The target was Glutaredoxin 1: MLIAIFGRPNCPYCDKAKALAEELTSQGHSYIYKDIQKENISKAELARICDKPVETVPQIFVNGQHIGGYTEMEAKFKS

The starting antibody Fv, numbered sequentially along each chain, was: VH: QVQLVQSGAEVKKPGASVKVSCKAFGYRFTNSITHWVRQAPGQGLEWVGWIYPLFDATKYAQKFQGRVTMTRDTSISTAYMELSRLRSDDTAVYYCARLNPLSGDSFLAVWGQGTMVTVSS VL: DIQMTQSPSSVSASVGDRVTIACRASQDVRNYLNWYQQRPGKAPQLLIYAASNLQSGVPSRFSGSGSGTDFTLTINSLQPEDFATYYCQQDYLGSYTFGGGTKLEIK

Folding the sequences together gives this model.
């Protein structure tokens, strides 16, 4: 699967999402990480990207579908 | 209405390049992965690659590495696929498609009408 | 890339029959397996996603099953409009692959 993550530095759940995504690449999945501070992505822009109000990072997409944050990612990939 | 509209048919000689366009309507092009799939006459579907406009990211099938380039212009909601060093076995209908789910109606796969590319000497 | 093998490559059947089409992945794709129908001269259309979920507007005579490496599309009570080519497609990893297709013919 293609996993895309919006995150930031000093974000424990972003670090967990990144670590899980890196583990998944060893299984042949692909992942992209975008730092919202480095890329100047505002909260308003992130909400538009997610097509809903979002207050936090990480925000995670799988095969182009927004699935939520780390909790949703964990539930999807750790069964 | 969600729709993908492709550029017209192309006839090319071996060794040339072709660039096919795919314009998206009725959805957020930037947030969606656009796939390219080809079908040679009488043959099955063959995935060429995808472009994810939001991340400016691409992935190509191994078979096409080094010969295909996918780009986009987000201002006109248009994806492009360029295939170089054409040979006769590249003759096919080339489709663009949205194959991944999105919000709401995200379970609907959407295919362009196809672009016939004929490579003949 | 993950290889997808479909069998049979073609099948002849009568209206009202039950038809089963198999798809095998070269490695585990969990349930990330889709089925498409392509009528002659038309672009493919999604029938089933995530192995077993019917796409909206698809008749209930279509069903999908399986997980991991072995998947099945079943058409119960075949109708005249069902004569087409069927493709499986995996979207588990970041590279997508189609099966070779199964042509369903009347008779």

All structures and binding effects described here were computed, and experiments would be needed to confirm them.

## Variant 1: CDR-H1 and CDR-L1

Heavy-chain N31->T with light-chain R30->N amounted to a predicted setback against the starting design, which remained the reference (the best design so far). Heavy-chain N31 had hydrogen-bonded to the backbone of target I49, while light-chain R30 had no steady contact. The shorter threonine may have missed that bond, but the variant could not be placed reliably.

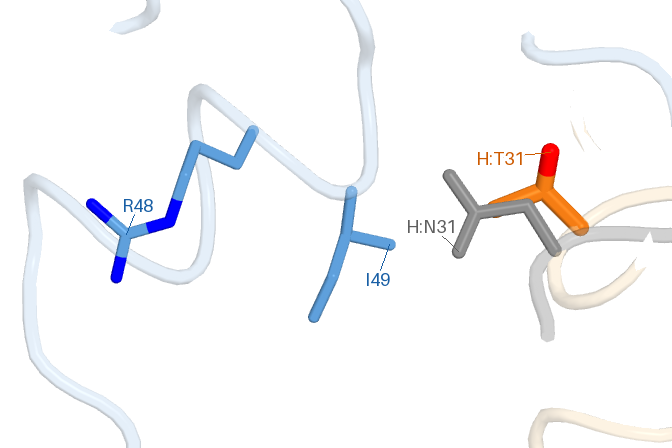
Heavy-chain N31->T is shown near target R48 and I49, with the old side chain gray, the new one orange and target residues blue. Each close-up shows one of several predicted models, with close polar atoms joined by dashes; some don't hold up in repeat predictions, and the text doesn't count them.

## Variant 2: CDR-H2 and CDR-L3

Heavy-chain W50->V with light-chain L93->H left predicted binding about the same, and the reference stayed. Valine lost the tryptophan's packing against target L2. Histidine traded packing on target G28 and H29 for a hydrogen bond to the Q27 backbone. New light-chain contacts with target F77 and G28 may have offset the losses.

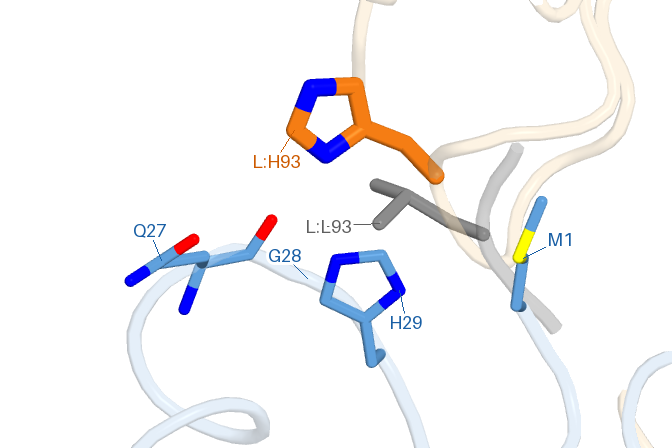
Light-chain L93->H is shown with target M1, Q27, G28 and H29.

## Variant 3: CDR-H2 and CDR-L3

With heavy-chain F55->L and light-chain Y92->E, the modelled interaction suffered. Heavy-chain F55 had rested on target strand residues A4, F6, I32 and K34. Light-chain Y92 had packed against target H29 and shared a backbone hydrogen bond with target M1. No dependable pose emerged, but removing both rings plausibly cost packing.

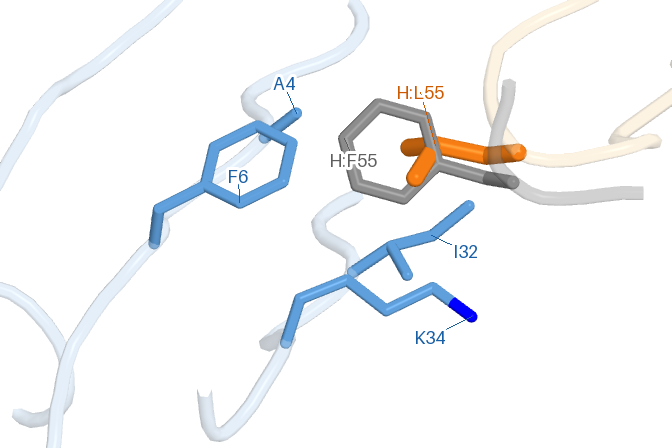
Heavy-chain F55->L is shown with target A4, F6, I32 and K34.

## Variant 4: CDR-H2 and CDR-H3

The prediction for heavy-chain F55->Y with N100->Y was a large setback. The first edit added a hydroxyl at a mostly nonpolar patch, and the second put a bulky ring where asparagine had hydrogen-bonded to the target N63 backbone. Either could have hurt, and the pose was too uncertain to tell.

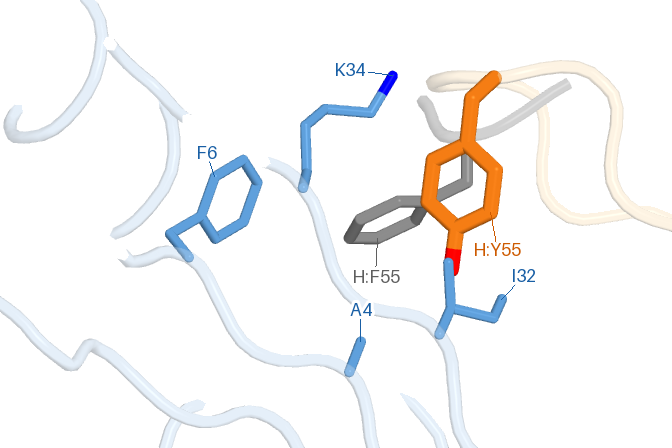
Heavy-chain F55->Y is laid onto the earlier design's pose, beside target A4, F6, I32 and K34.

## Variant 5: CDR-H3

Heavy-chain L99->M with P101->S made the antibody a far stronger predicted binder and became the reference. Neither old residue had touched the target steadily. Methionine now packed against target N63, while serine hydrogen-bonded to that residue's backbone and packed against target Q65. Heavy-chain R28 and D56 also gained salt bridges to target D51 and K34, respectively. More flexible residues may have let the loop settle, though neither edit was tested alone.

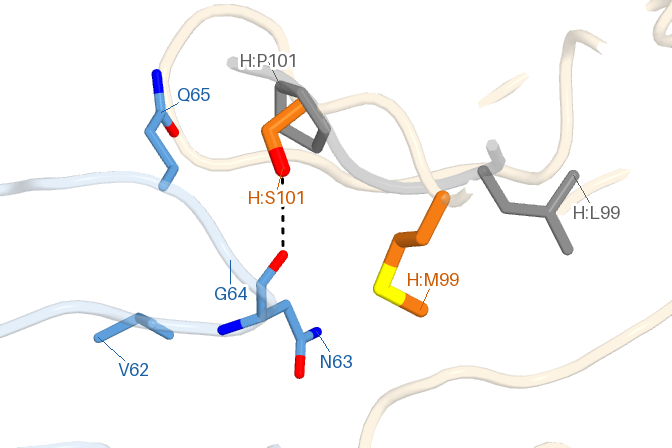
Heavy-chain P101->S and L99->M are shown with target V62, N63, G64 and Q65.

## Variant 6: CDR-H1 and CDR-L3

With heavy-chain S32->A and light-chain G94->M, the computed interaction benefited greatly, and both edits entered the reference. Glycine had only grazed the target, whereas methionine packed against target M1, L2 and S30, plausibly filling empty space. Heavy-chain position 32 made no steady contact before or after, but could have acted indirectly. Heavy-chain I33 and Y52 gained packing on target L2 and A4, and heavy-chain F55 gained a backbone hydrogen bond to target K34. Hydrogen bonds to target R48 and I49 were lost.

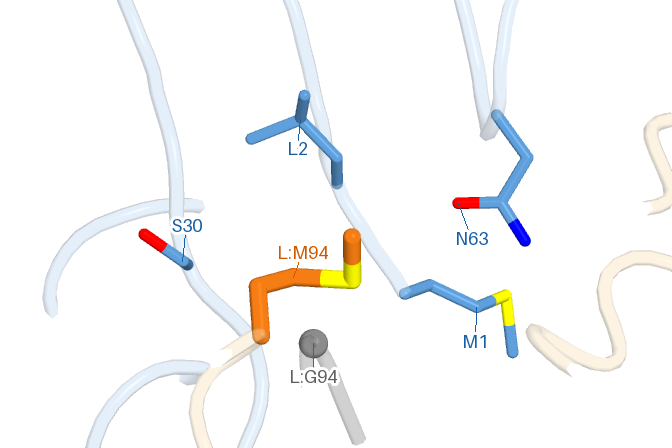
Light-chain G94->M is shown with target M1, L2, S30 and N63.

## Variant 7: CDR-H2 and CDR-L3

Heavy-chain F55->I with light-chain Y92->F and L93->N was a large predicted setback. In the reference, heavy-chain F55 covered target A4, I5, F6, I32, K34 and F61. Isoleucine reached only F6, I32 and K34, suggesting that a branched side chain could not match the ring's span. In the light chain, phenylalanine kept packing on target G28 and added Q27, but asparagine lost the leucine's packing and backbone hydrogen bond with G28.

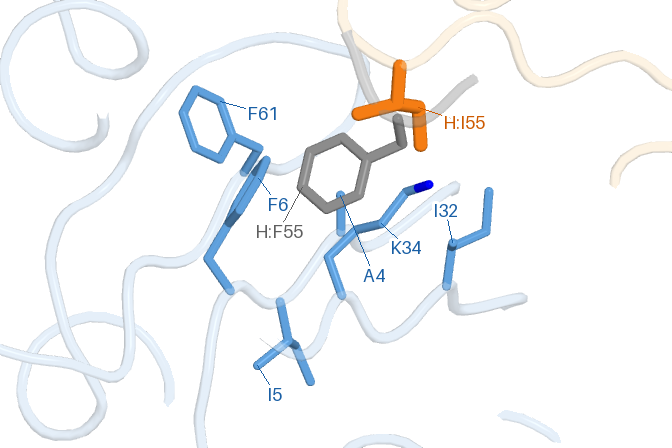
Heavy-chain F55->I is shown with target A4, I5, F6, I32, K34 and F61.

## Variant 8: CDR-H2 and CDR-L3

Heavy-chain F55->I with light-chain L93->E left a much weaker predicted binder. Besides removing the ring again, this put a charge where leucine had lain against target G28. Both changes could have been costly, but there was no trustworthy pose to inspect.

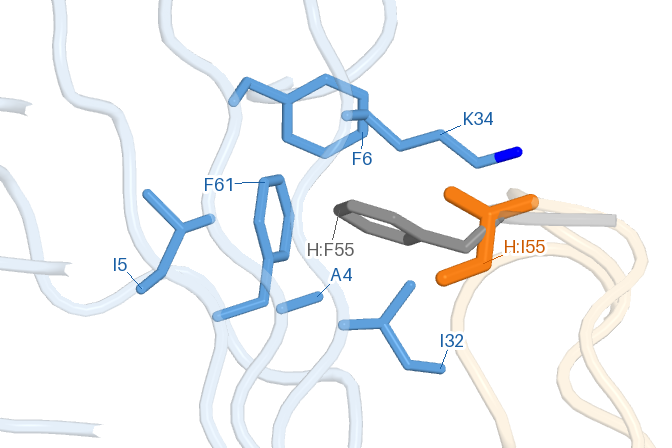
Heavy-chain F55->I is drawn among target residues including F6, I32 and F61.

## Variant 9: CDR-H1 and CDR-H3

With heavy-chain I33->Y, D105->K and S106->T, the predicted interaction suffered badly. Isoleucine had packed against target L2 and N63, aspartate had brushed N63, and serine had hydrogen-bonded to it. Added bulk or the reversed charge may have disrupted this cluster, although the new contacts could not be established.

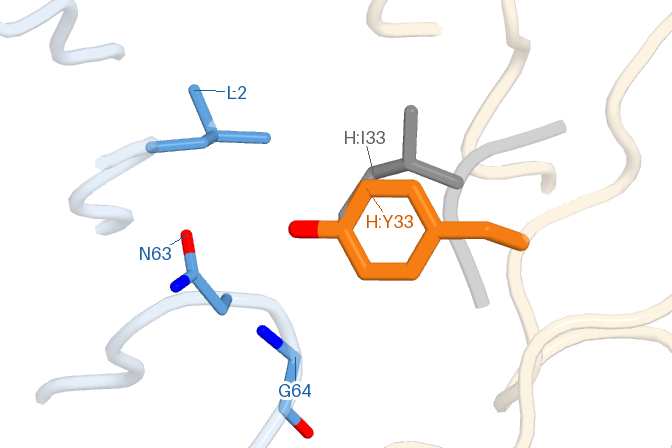
Heavy-chain I33->Y is shown with target L2, N63 and G64.

## Variant 10: CDR-H2, CDR-H3 and CDR-L1

Heavy-chain F55->I and S101->P with light-chain R30->S added up to a large computed setback. Isoleucine again lost target A4, I5 and F61, and the light-chain serine lost the arginine's packing on target Q27. Heavy-chain S101 only skimmed the target in this reference, as did proline, so contacts revealed little about that reversal.

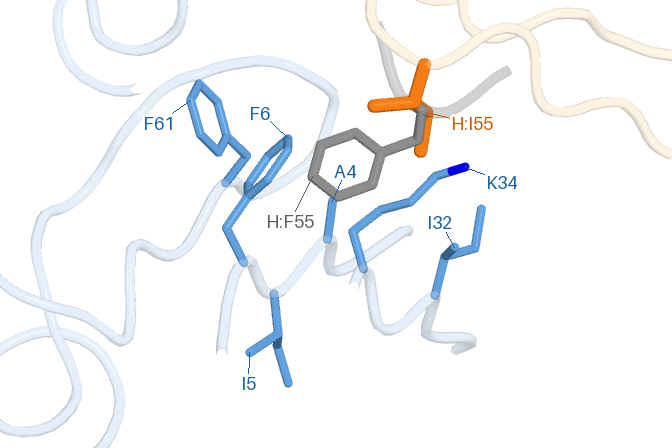
Heavy-chain F55->I is drawn among target residues including A4, I5 and F61.

## Variant 11: CDR-H3 and CDR-L3

Heavy-chain L102->V with light-chain Y92->Q left the antibody a far weaker binder in the model. Valine lost a marginal contact with target Q65, and glutamine scarcely reached target G28, where tyrosine had packed. Despite some gains elsewhere, heavy-chain I33 lost its packing on target L2 and N63, and heavy-chain Y52 lost target A4, suggesting that the effects spread beyond the edited sites.

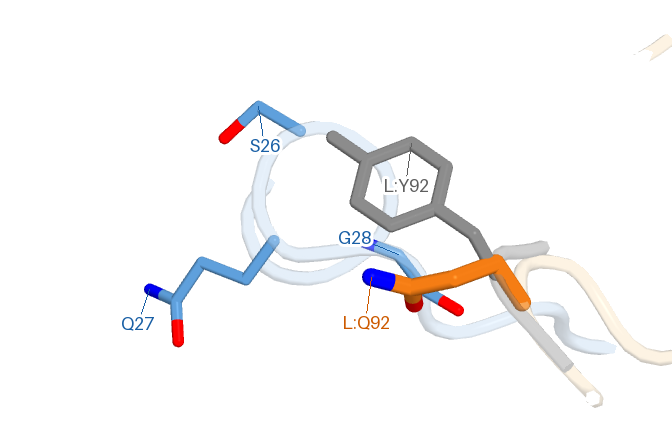
Light-chain Y92->Q is shown with target S26, Q27 and G28.

## Variant 12: CDR-H1 and CDR-H3

With heavy-chain R28->K and D105->N, the modelled interaction suffered greatly. Lysine kept the salt bridge to target D51, and asparagine lost only a faint contact with target N63. However, heavy-chain G104 and S106 lost their hydrogen bonds to N63, so the aspartate may have helped hold its loop in shape.

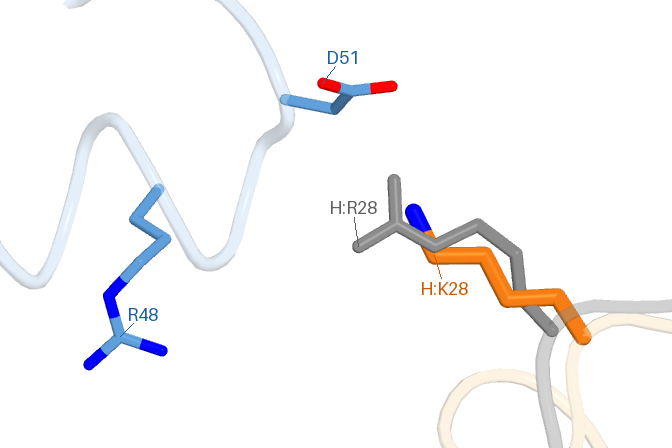
Heavy-chain R28->K is shown with target R48 and D51.

## Variant 13: CDR-H2

The prediction for heavy-chain L54->F with F55->Y was a large setback. Leucine had packed against target I49 and F61, beside the patch under heavy-chain F55. Enlarging both neighbours may have crowded this nonpolar surface, but the variant's placement remained unresolved.

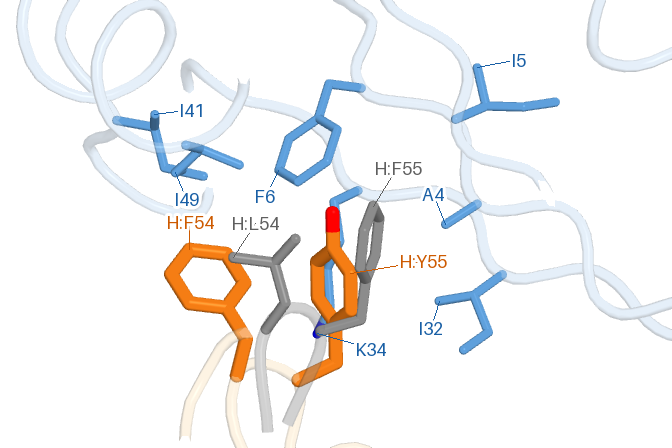
Heavy-chain F55->Y and L54->F are drawn among target residues including F6, I32, I41 and I49.

## Variant 14: CDR-H2, CDR-H3 and CDR-L1

Heavy-chain W50->Y and M99->P with light-chain R30->L produced a much weaker predicted binder. Tyrosine still lay against target L2, but proline lost the packing on target N63 and leucine lost that on target Q27. The pose shifted, and CDR-H2 gave up contacts with target A4, I5 and F61. Proline's constrained backbone may have contributed.

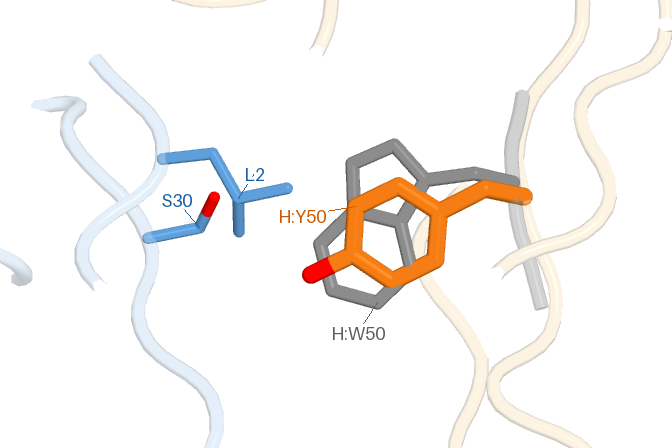
Heavy-chain W50->Y is shown with target L2 and S30, with the old binder laid onto the new pose.

## Variant 15: CDR-H2 and CDR-L3

With heavy-chain F55->Q and light-chain L93->T, the computed interaction suffered severely. Polar glutamine was probably a poor substitute for the ring on the target's strands, and threonine offered less nonpolar surface to target G28 than leucine had. No reliable pose was available to check either idea.

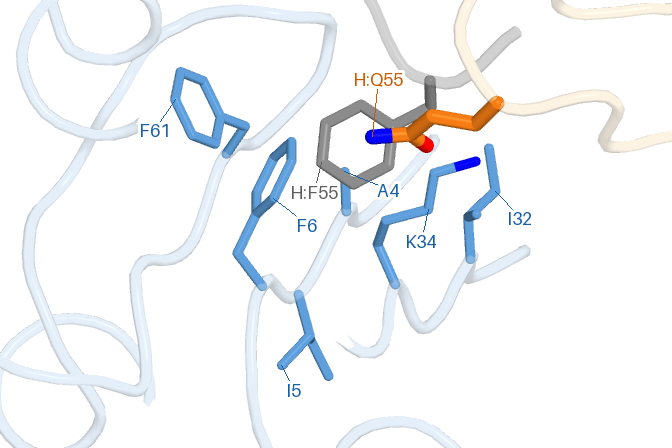
Heavy-chain F55->Q is shown with target A4, I5, F6, I32, K34 and F61.

## Variant 16: CDR-H1, CDR-H3 and CDR-L2

Heavy-chain R28->K and G104->L with light-chain N53->S made a stronger predicted binder and became the reference. Leucine kept the glycine's backbone hydrogen bond to target N63 and added packing against target M1, K76 and F77. The backbones of heavy-chain S103 and D105 also gained hydrogen bonds to N63. Lysine lost the salt bridge to target D51, and light-chain position 53 had no steady contact before or after. Leucine was therefore the likeliest contributor, though it was not tested alone.

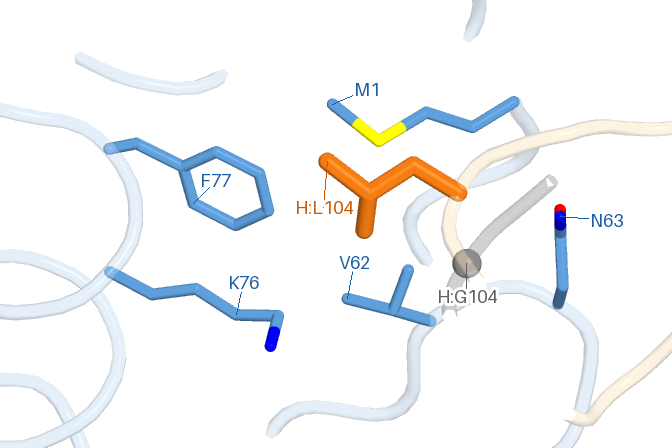
Heavy-chain G104->L is shown with target M1, V62, N63, K76 and F77.

## The final design

Variant 16 was the best overall, with far better predicted binding than the start. It carried heavy-chain R28->K, S32->A, L99->M, P101->S and G104->L, plus light-chain N53->S and G94->M.

Its sequence was: VH: QVQLVQSGAEVKKPGASVKVSCKAFGYKFTNAITHWVRQAPGQGLEWVGWIYPLFDATKYAQKFQGRVTMTRDTSISTAYMELSRLRSDDTAVYYCARMNSLSLDSFLAVWGQGTMVTVSS VL: DIQMTQSPSSVSASVGDRVTIACRASQDVRNYLNWYQQRPGKAPQLLIYAASSLQSGVPSRFSGSGSGTDFTLTINSLQPEDFATYYCQQDYLMSYTFGGGTKLEIK

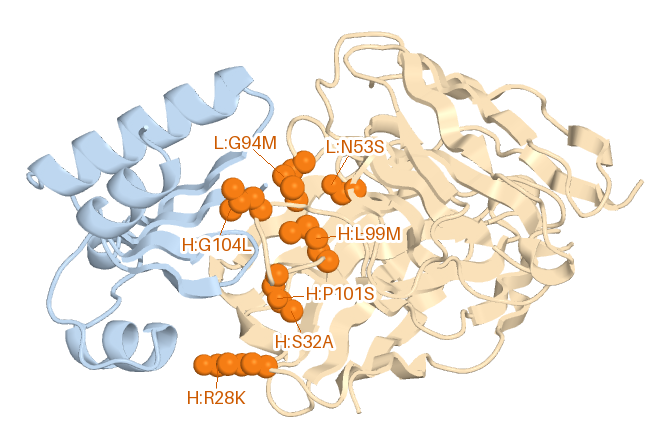
The final complex is shown with the target pale blue, the binder pale orange and side chains that differ from the start as orange spheres.

## What the predictions favored

On the target's strands, the predictions favored phenylalanine at heavy-chain position 55, supported by nonpolar and aromatic heavy-chain I33, W50, Y52 and L54. Around target N63, they favored packing from heavy-chain M99 and hydrogen bonds from the CDR-H3 backbone and heavy-chain S106. Light-chain R30, Y32, Y92 and L93 covered target Q27 to H29 with packing and hydrogen bonds. Near target M1, the favored designs replaced glycines with nonpolar side chains, light-chain M94 and heavy-chain L104.

Because edits always came in groups, the cautions about single positions are inferences. The predictions argued most consistently against replacing heavy-chain F55, since every variant that did so fared worse. They also discouraged replacing light-chain Y92 with a polar nonaromatic residue and, in the heavy chain, adding bulk at I33 or L54, putting proline at position 99, or removing the negative charge of D105.